# Designing a minibinder against a YhcH/YjgK/YiaL family protein

The target was a YhcH/YjgK/YiaL family protein from *Parafannyhessea umbonata*.

Target sequence: MIVATLDHLDTNDLTGKRFREAFDWIASQDLEALTPGRHDIDGDAVFANVFEFDTVPADQKHYEAHRRYYDIHFLISGEEKIGVAPVAELEPLQEFDDENDFCLYGESDHASWVVLRPGEFCVTPPEDAHKPGCAVGEPAPLKKICLKVAVG

Starting binder: GKRVEIKISKGVSTVTLYASKLKKGDEVTIQAERGSEPFFSLKAKGLEELREKFKEFMKKLKENFKITDIKPEEVFEKVKKIVEEALKQ

Modelled complex:
């Protein structure tokens, strides 16, 4: 897991072509004008999902993980708390969904928590499950991007 | 709070969110989800405001998830029943 800002991107070792494509795309956008849904960047190798919803208490969310993608959780507006725990430490709540590339997981006794503010991001690899969309305090509106960067 | 899911197609649903003791005038949230991920929502205080906003919400859902064979009115009636039952408690 990496937590950073776009201003310090060059000081973080996120140097792959696909990561550069993802960050260059963010920098090129009018973030407030982005519509919810999928935005293609480099086919299935790099794409963005734009979200616009209210956060909820963390106990109403599940951990999730992906096998084929790194996630870049980038906050446009509002605030978000994200739980992070190793997939290997969590109980799966379902069979892995190969078509949609995800699985839901149970609770962790030892999770890390990240609070994102506008312009901040968190990178989660496939081995780190994440519990996104959690309220920092009371439930509140947010707008965020989850960029998908294909592994390999 | 309370969370009630209406499946639209495989992997796509609407989710109605409301307070555990919903009272008349309280806000209700309807989320458009794919998998377990909420993409966007609408908020309404009462069934009239919900009806006014629901048409555009379903248009966005159909466009974002490429759904062609869903009648927004049928989904609205299911959401309406959820809200009406919640108000009786």

All structures and binding effects described here came from computed models of the complex, not from measurements.

## Round 1: Gln31→Met + Phe39→Arg + Lys43→Glu

In the starting binder, the first reference, Gln31 grazed target Phe53 and Asp54. Binder Phe39 rested on target Phe51 and paired backbones with Glu52, while binder Lys43 formed a salt bridge with target Asp54.

These substitutions were predicted to hurt binding badly. No reliable pose emerged, possibly because one charge now faced an aromatic ring and another repelled target Asp54.

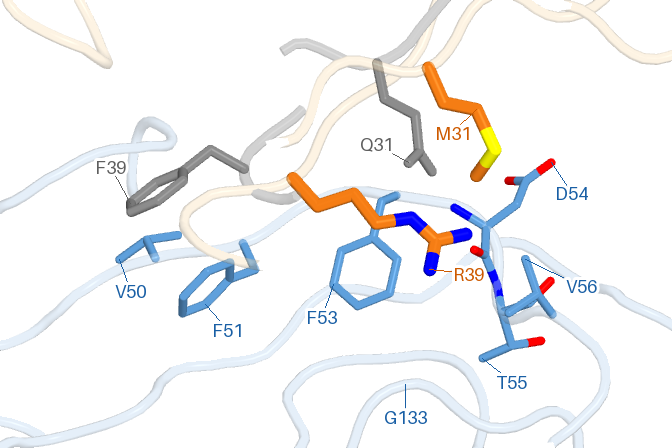
Phe39→Arg and Gln31→Met are overlaid on the earlier pose near target Phe51, Phe53 and Asp54, with old side chains gray, new ones orange and target residues blue. Only one of the repeated predictions is pictured each time, with dashes for its possible hydrogen bonds; some don't hold up in repeat predictions, and the text doesn't count them.

## Round 2: Gly1→Asp + Phe39→Asn + Asn64→Asp

Binder Gly1 had no steady partner, Phe39 lay against target Phe51, and binder Asn64 brushed target Pro36 and Gly37.

The predicted interface was worse than the reference's, and the binder's placement became uncertain. A small, polar asparagine may have covered target Phe51 poorly.

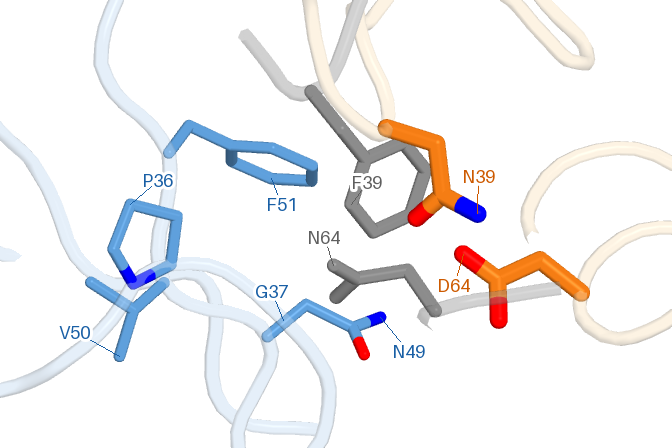
Phe39→Asn and Asn64→Asp appear with target Pro36, Gly37 and Phe51.

## Round 3: Gln31→Phe + Glu37→Trp + Phe39→Tyr

Binder Gln31 skimmed target Phe53 and Asp54. Binder Glu37 and Phe39 both touched target Phe51, with the glutamate close to the like charge of target Glu64.

Predicted affinity was lower than the reference's. With no dependable pose, crowding by the larger rings was only a possible explanation.

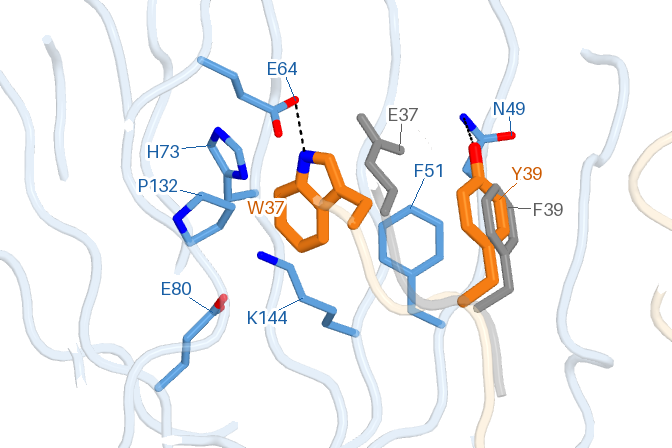
Glu37→Trp and Phe39→Tyr are shown near target Phe51, Glu64 and Lys144.

## Round 4: Thr29→Tyr + Gln31→Asn + Pro38→Trp

Binder Thr29 and Gln31 just reached target Asp54, while binder Pro38 sat against target Phe53.

This variant ranked below the reference in predicted binding and could not be placed confidently. Tryptophan may have overfilled the space that held the compact proline.

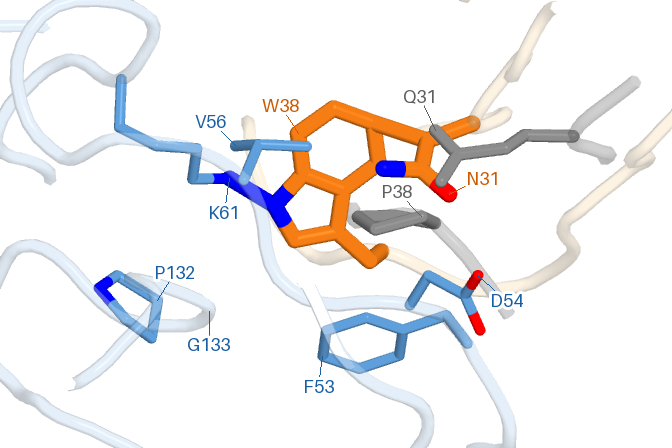
Pro38→Trp and Gln31→Asn appear with target Phe53, Asp54 and Lys61.

## Round 5: Glu37→Phe + Phe40→Ile

Binder Glu37 lay by target Phe51 and Glu64, and binder Phe40 leaned on target Pro36.

Following these substitutions, modelled binding was reduced. No trustworthy pose showed why, but removing the like charge was evidently insufficient in this combination.

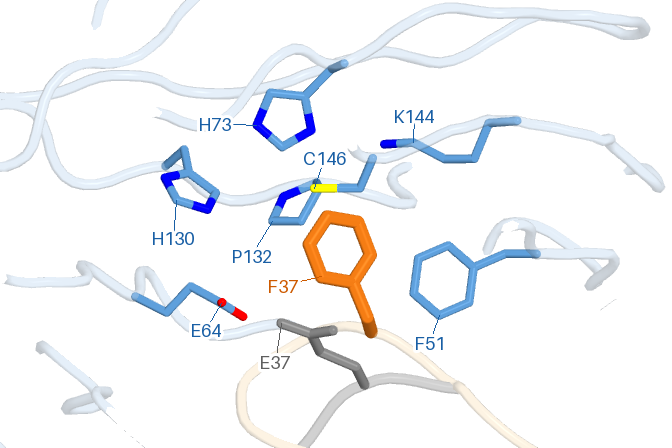
Glu37→Phe is drawn among target Phe51, Glu64, Pro132 and Lys144.

## Round 6: Tyr18→Phe + Phe39→Met + Phe40→Met

Binder Tyr18 made no lasting contact. On the binder's fourth strand, Phe39 and Phe40 met target Phe51 and Pro36, respectively.

The trio was predicted to help binding greatly and became the reference. Binder Met39 kept the contact with target Phe51, while binder Phe18 and Met40 touched the target only lightly. Binder Ser20 gained target Val56 and Gln60, and binder Leu22 gained target Pro139. Flexible methionines may have let the strand settle better than rigid rings had.

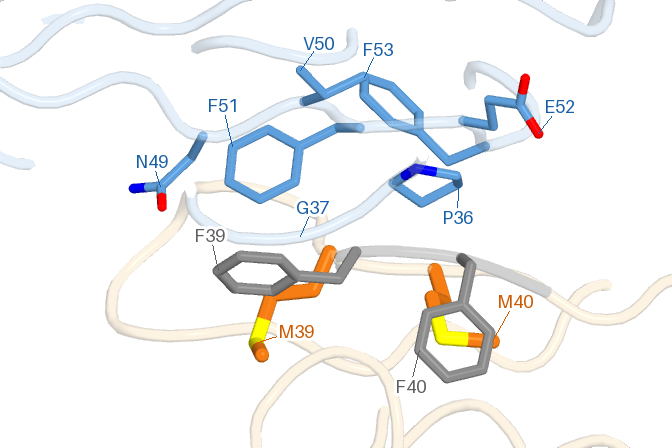
Phe39→Met and Phe40→Met appear with target Pro36, Phe51, Glu52 and Phe53.

## Round 7: Lys21→Glu + Glu33→Ser + Asn64→Met

Binder Lys21 grazed target Gln60, binder Glu33 formed a salt bridge with target Lys61, and binder Asn64 rested on target Pro36.

The computed interface was far worse than the reference's, with no reliable pose. Serine could not supply the salt bridge, which plausibly contributed.

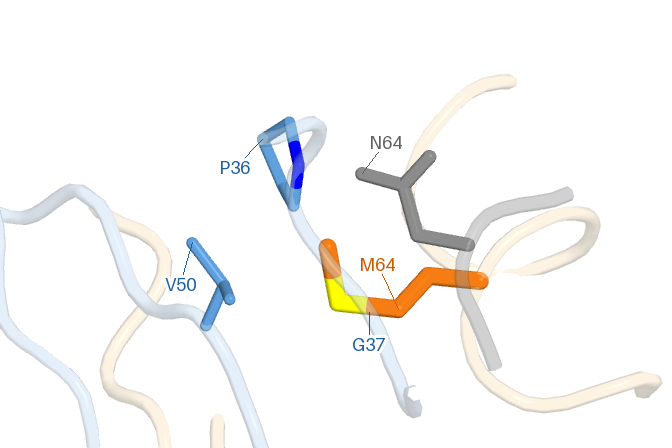
Asn64→Met is overlaid on the earlier pose beside target Pro36, Gly37 and Val50.

## Round 8: Leu22→Ile + Thr29→Leu + Met39→Val

Binder Leu22 and Met39 contacted target Pro139 and Phe51, respectively, and binder Thr29 brushed target Asp54.

Expected affinity fell below the reference's. Binder Leu29 met target Asp54 and binder Val39 retained target Phe51, but binder Ile22, Ser20, Asn64 and Phe65 all lost packing contacts. Branching close to the backbone may have shifted the fit.

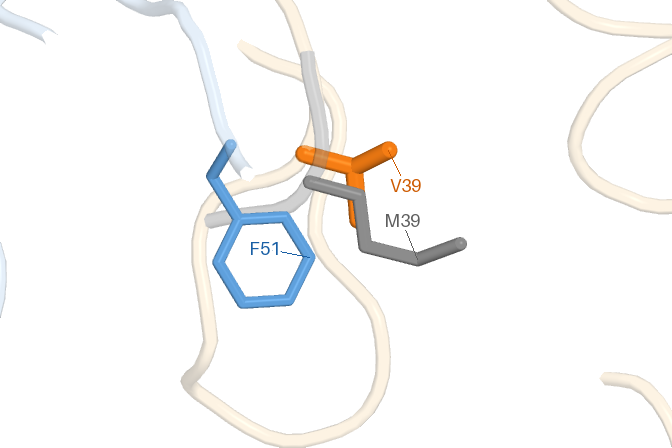
Met39→Val is shown beside target Phe51.

## Round 9: Thr14→Leu + Gln31→Tyr + Glu37→Gln

Binder Thr14 skimmed target Asn100, and binder Gln31 hydrogen-bonded to the backbone of target Asp54. Binder Glu37 touched target Phe51 and Pro132 and formed a salt bridge with Lys144, but remained near acidic Glu64.

The variant ranked far above the reference in predicted binding and replaced it. Binder Gln37 kept the packing and hydrogen-bonded to target Lys144, so the neutral amide probably relieved repulsion while preserving shape. Binder Tyr31 reached target Val56, whereas binder Leu14 had no steady partner. Elsewhere on the binder, Arg3, Ser36 and Pro38 gained contacts as Ser20 and Leu22 lost theirs, and no single substitution could be credited.

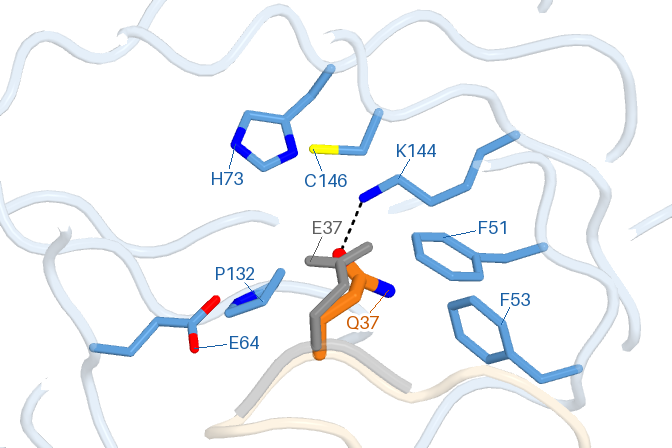
Glu37→Gln appears among target Phe51, Glu64, Pro132 and Lys144.

## Round 10: Arg3→Lys + Pro38→Val + Met40→Tyr

Binder Arg3 hydrogen-bonded to the backbone of target Gln60. Binder Pro38 nestled among target Phe53, Lys61 and Gly133, and binder Met40 grazed target Glu52 and Phe53.

Predicted binding was essentially unaltered, so the reference stayed. Binder Lys3 preserved the hydrogen bond, and Val38 kept only target Phe53. Binder Tyr40 gained target Pro36, perhaps helping to offset the losses.

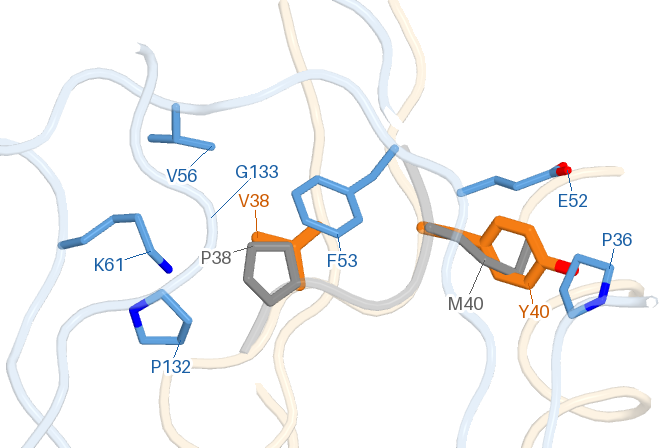
Pro38→Val and Met40→Tyr are drawn with target Pro36, Phe53, Lys61 and Gly133.

## Round 11: Arg3→His + Glu33→Arg + Ser36→Phe

Binder Arg3 and Glu33 engaged target Gln60 and Lys61, respectively. In a binder loop, Ser36 hydrogen-bonded with target Lys61, His62 and Glu64.

This set was predicted to hurt binding severely. Binder His3 and Arg33 had no steady partners, Phe36 touched only target Leu104, and binder Gln37 let go of target Lys144. Charge reversal and added bulk probably dismantled the polar network.

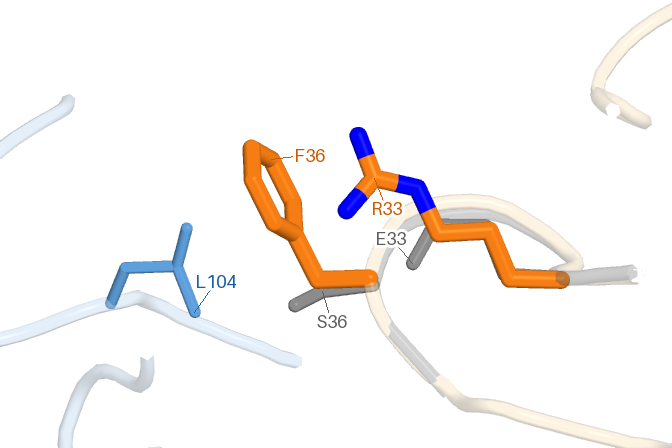
Ser36→Phe and Glu33→Arg appear with target Leu104, the old binder overlaid on the new pose.

## Round 12: Phe18→Pro + Ser36→Asn + Phe65→Tyr

Binder Phe18 had no steady contact, Ser36 held its hydrogen-bond network, and Phe65 covered target Gly37 and Phe51.

The modelled interface was much worse than the reference's. Binder Asn36 retained the network and Tyr65 added a hydrogen bond to the backbone of target Val50, yet binder Glu33 lost its salt bridge. Proline, which lacks a backbone NH, may have disturbed the binder's second strand, or the larger asparagine may have displaced its neighbours.

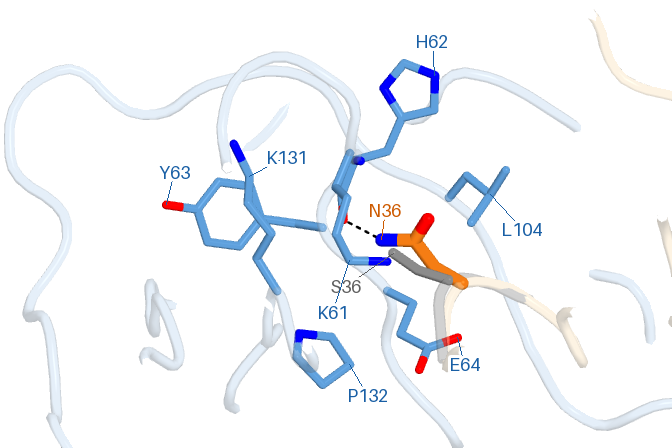
Ser36→Asn is shown among target Lys61, His62, Glu64 and Leu104.

## Round 13: Gln37→Glu + Met39→Phe + Val75→Ile

Binder Gln37 hydrogen-bonded to target Lys144, binder Met39 contacted target Phe51 and the Glu52 backbone, and binder Val75 had no steady partner.

Predicted affinity was far lower than the reference's. Binder Phe39 kept methionine's contacts and Ile75 made none, but Glu37 lost target Lys144 and again faced Glu64, consistent with charge repulsion. Binder Arg3 and Glu33 also lost their partners.

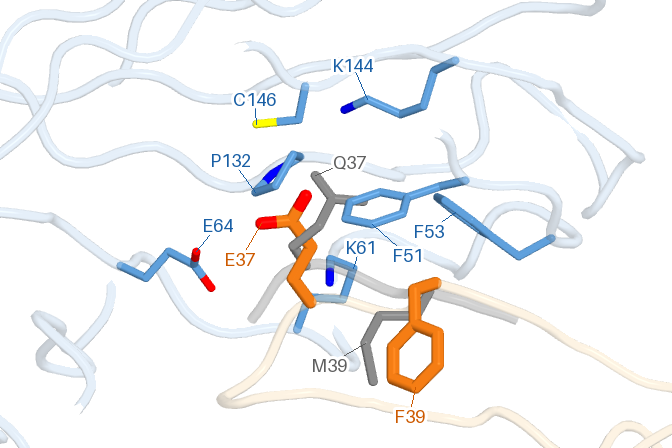
Gln37→Glu and Met39→Phe appear with target Phe51, Glu64 and Lys144.

## Round 14: Ser36→Asn + Met39→Leu

Binder Ser36 bonded with target Lys61, His62 and Glu64, while binder Met39 lay on target Phe51.

The variant ranked far below the reference in expected binding. Binder Leu39 kept methionine's contacts, but Asn36 lost its bonds to target Lys61, and binder Gln37 lost target Pro132 and Lys144. Reshaping the residues on either side may have dislodged that glutamine.

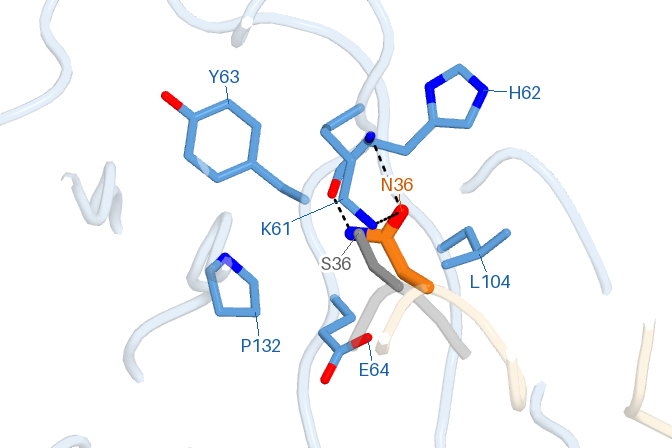
Ser36→Asn is drawn beside target Lys61, His62, Glu64 and Pro132.

## Round 15: Lys2→Arg + Arg3→Lys

Binder Lys2 had no lasting contact, while Arg3 lay against target Gln60 and bonded to its backbone.

After the swap, computed binding was about the same, and the reference was retained. Binder Lys3 kept the hydrogen bond, suggesting that either long, basic side chain could serve.

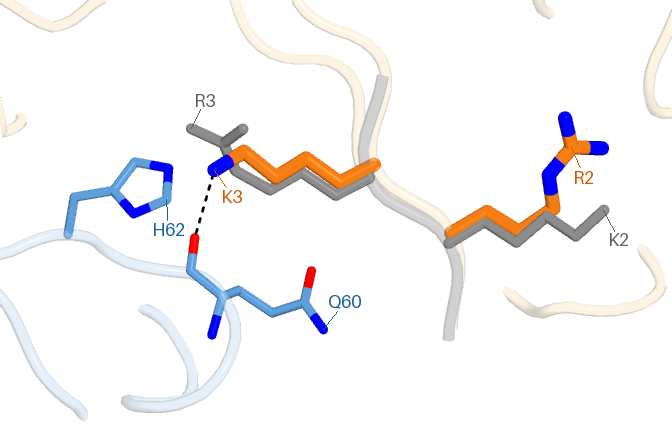
Arg3→Lys and Lys2→Arg appear with target Gln60 and His62.

## Round 16: Tyr31→Val + Met40→Arg

Binder Tyr31 rested on target Val56, and binder Met40 brushed target Glu52 and Phe53.

The pair was predicted to help binding and was carried forward. Both new residues kept the same partners, and binder Asn64 lost a backbone bond to target Arg38, so the contacts did not explain the gain.

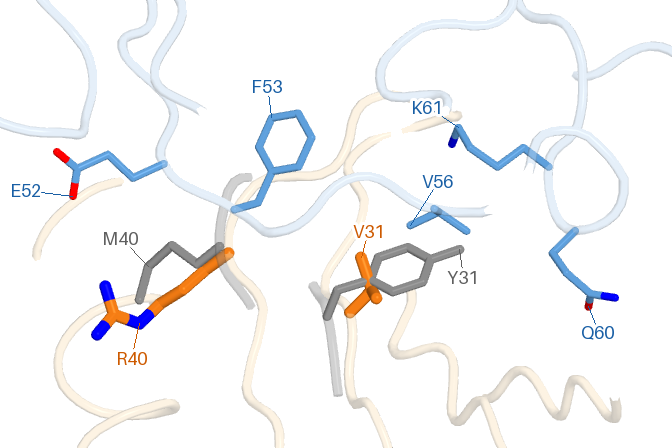
Tyr31→Val and Met40→Arg are shown near target Glu52, Phe53 and Val56.

## The resulting design

The best design came from round 16 and was predicted to bind far better than the start. It carried Thr14→Leu + Tyr18→Phe + Gln31→Val + Glu37→Gln + Phe39→Met + Phe40→Arg, and its interface was modelled with confidence.

Final binder: GKRVEIKISKGVSLVTLFASKLKKGDEVTIVAERGSQPMRSLKAKGLEELREKFKEFMKKLKENFKITDIKPEEVFEKVKKIVEEALKQ

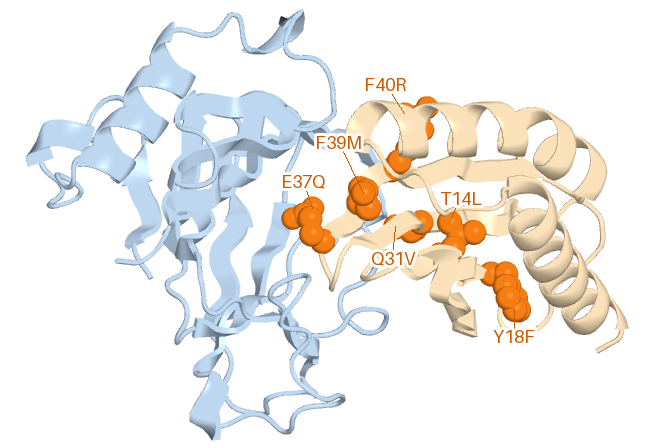
The final complex shows the target in pale blue, the binder in pale orange and side chains changed from the start as orange spheres.

## What the predictions favored

Because substitutions always came in groups, these preferences remained inferences. Binder positions 36 to 39 formed the heart of the interface. The predictions favored a small serine at 36 to bond with target Lys61, His62 and Glu64, and a neutral glutamine at 37 to reach target Lys144. Compact proline at 38 suited target Phe53, and flexible, unbranched methionine at 39 suited target Phe51.

Around this core, binder Lys10, Glu33 and Lys43 paired with opposite charges on target Glu99, Lys61 and Asp54. A small hydrophobic residue at binder position 31 met target Val56, and arginine or lysine at 3 reached target Gln60. Binder Asn64 and Phe65 covered target Pro36, Gly37 and Phe51.

The predictions disfavored combinations that enlarged binder position 36, put an acid or aromatic ring at 37, placed tryptophan at 38, replaced methionine at 39, or broke the salt bridges at 33 or 43.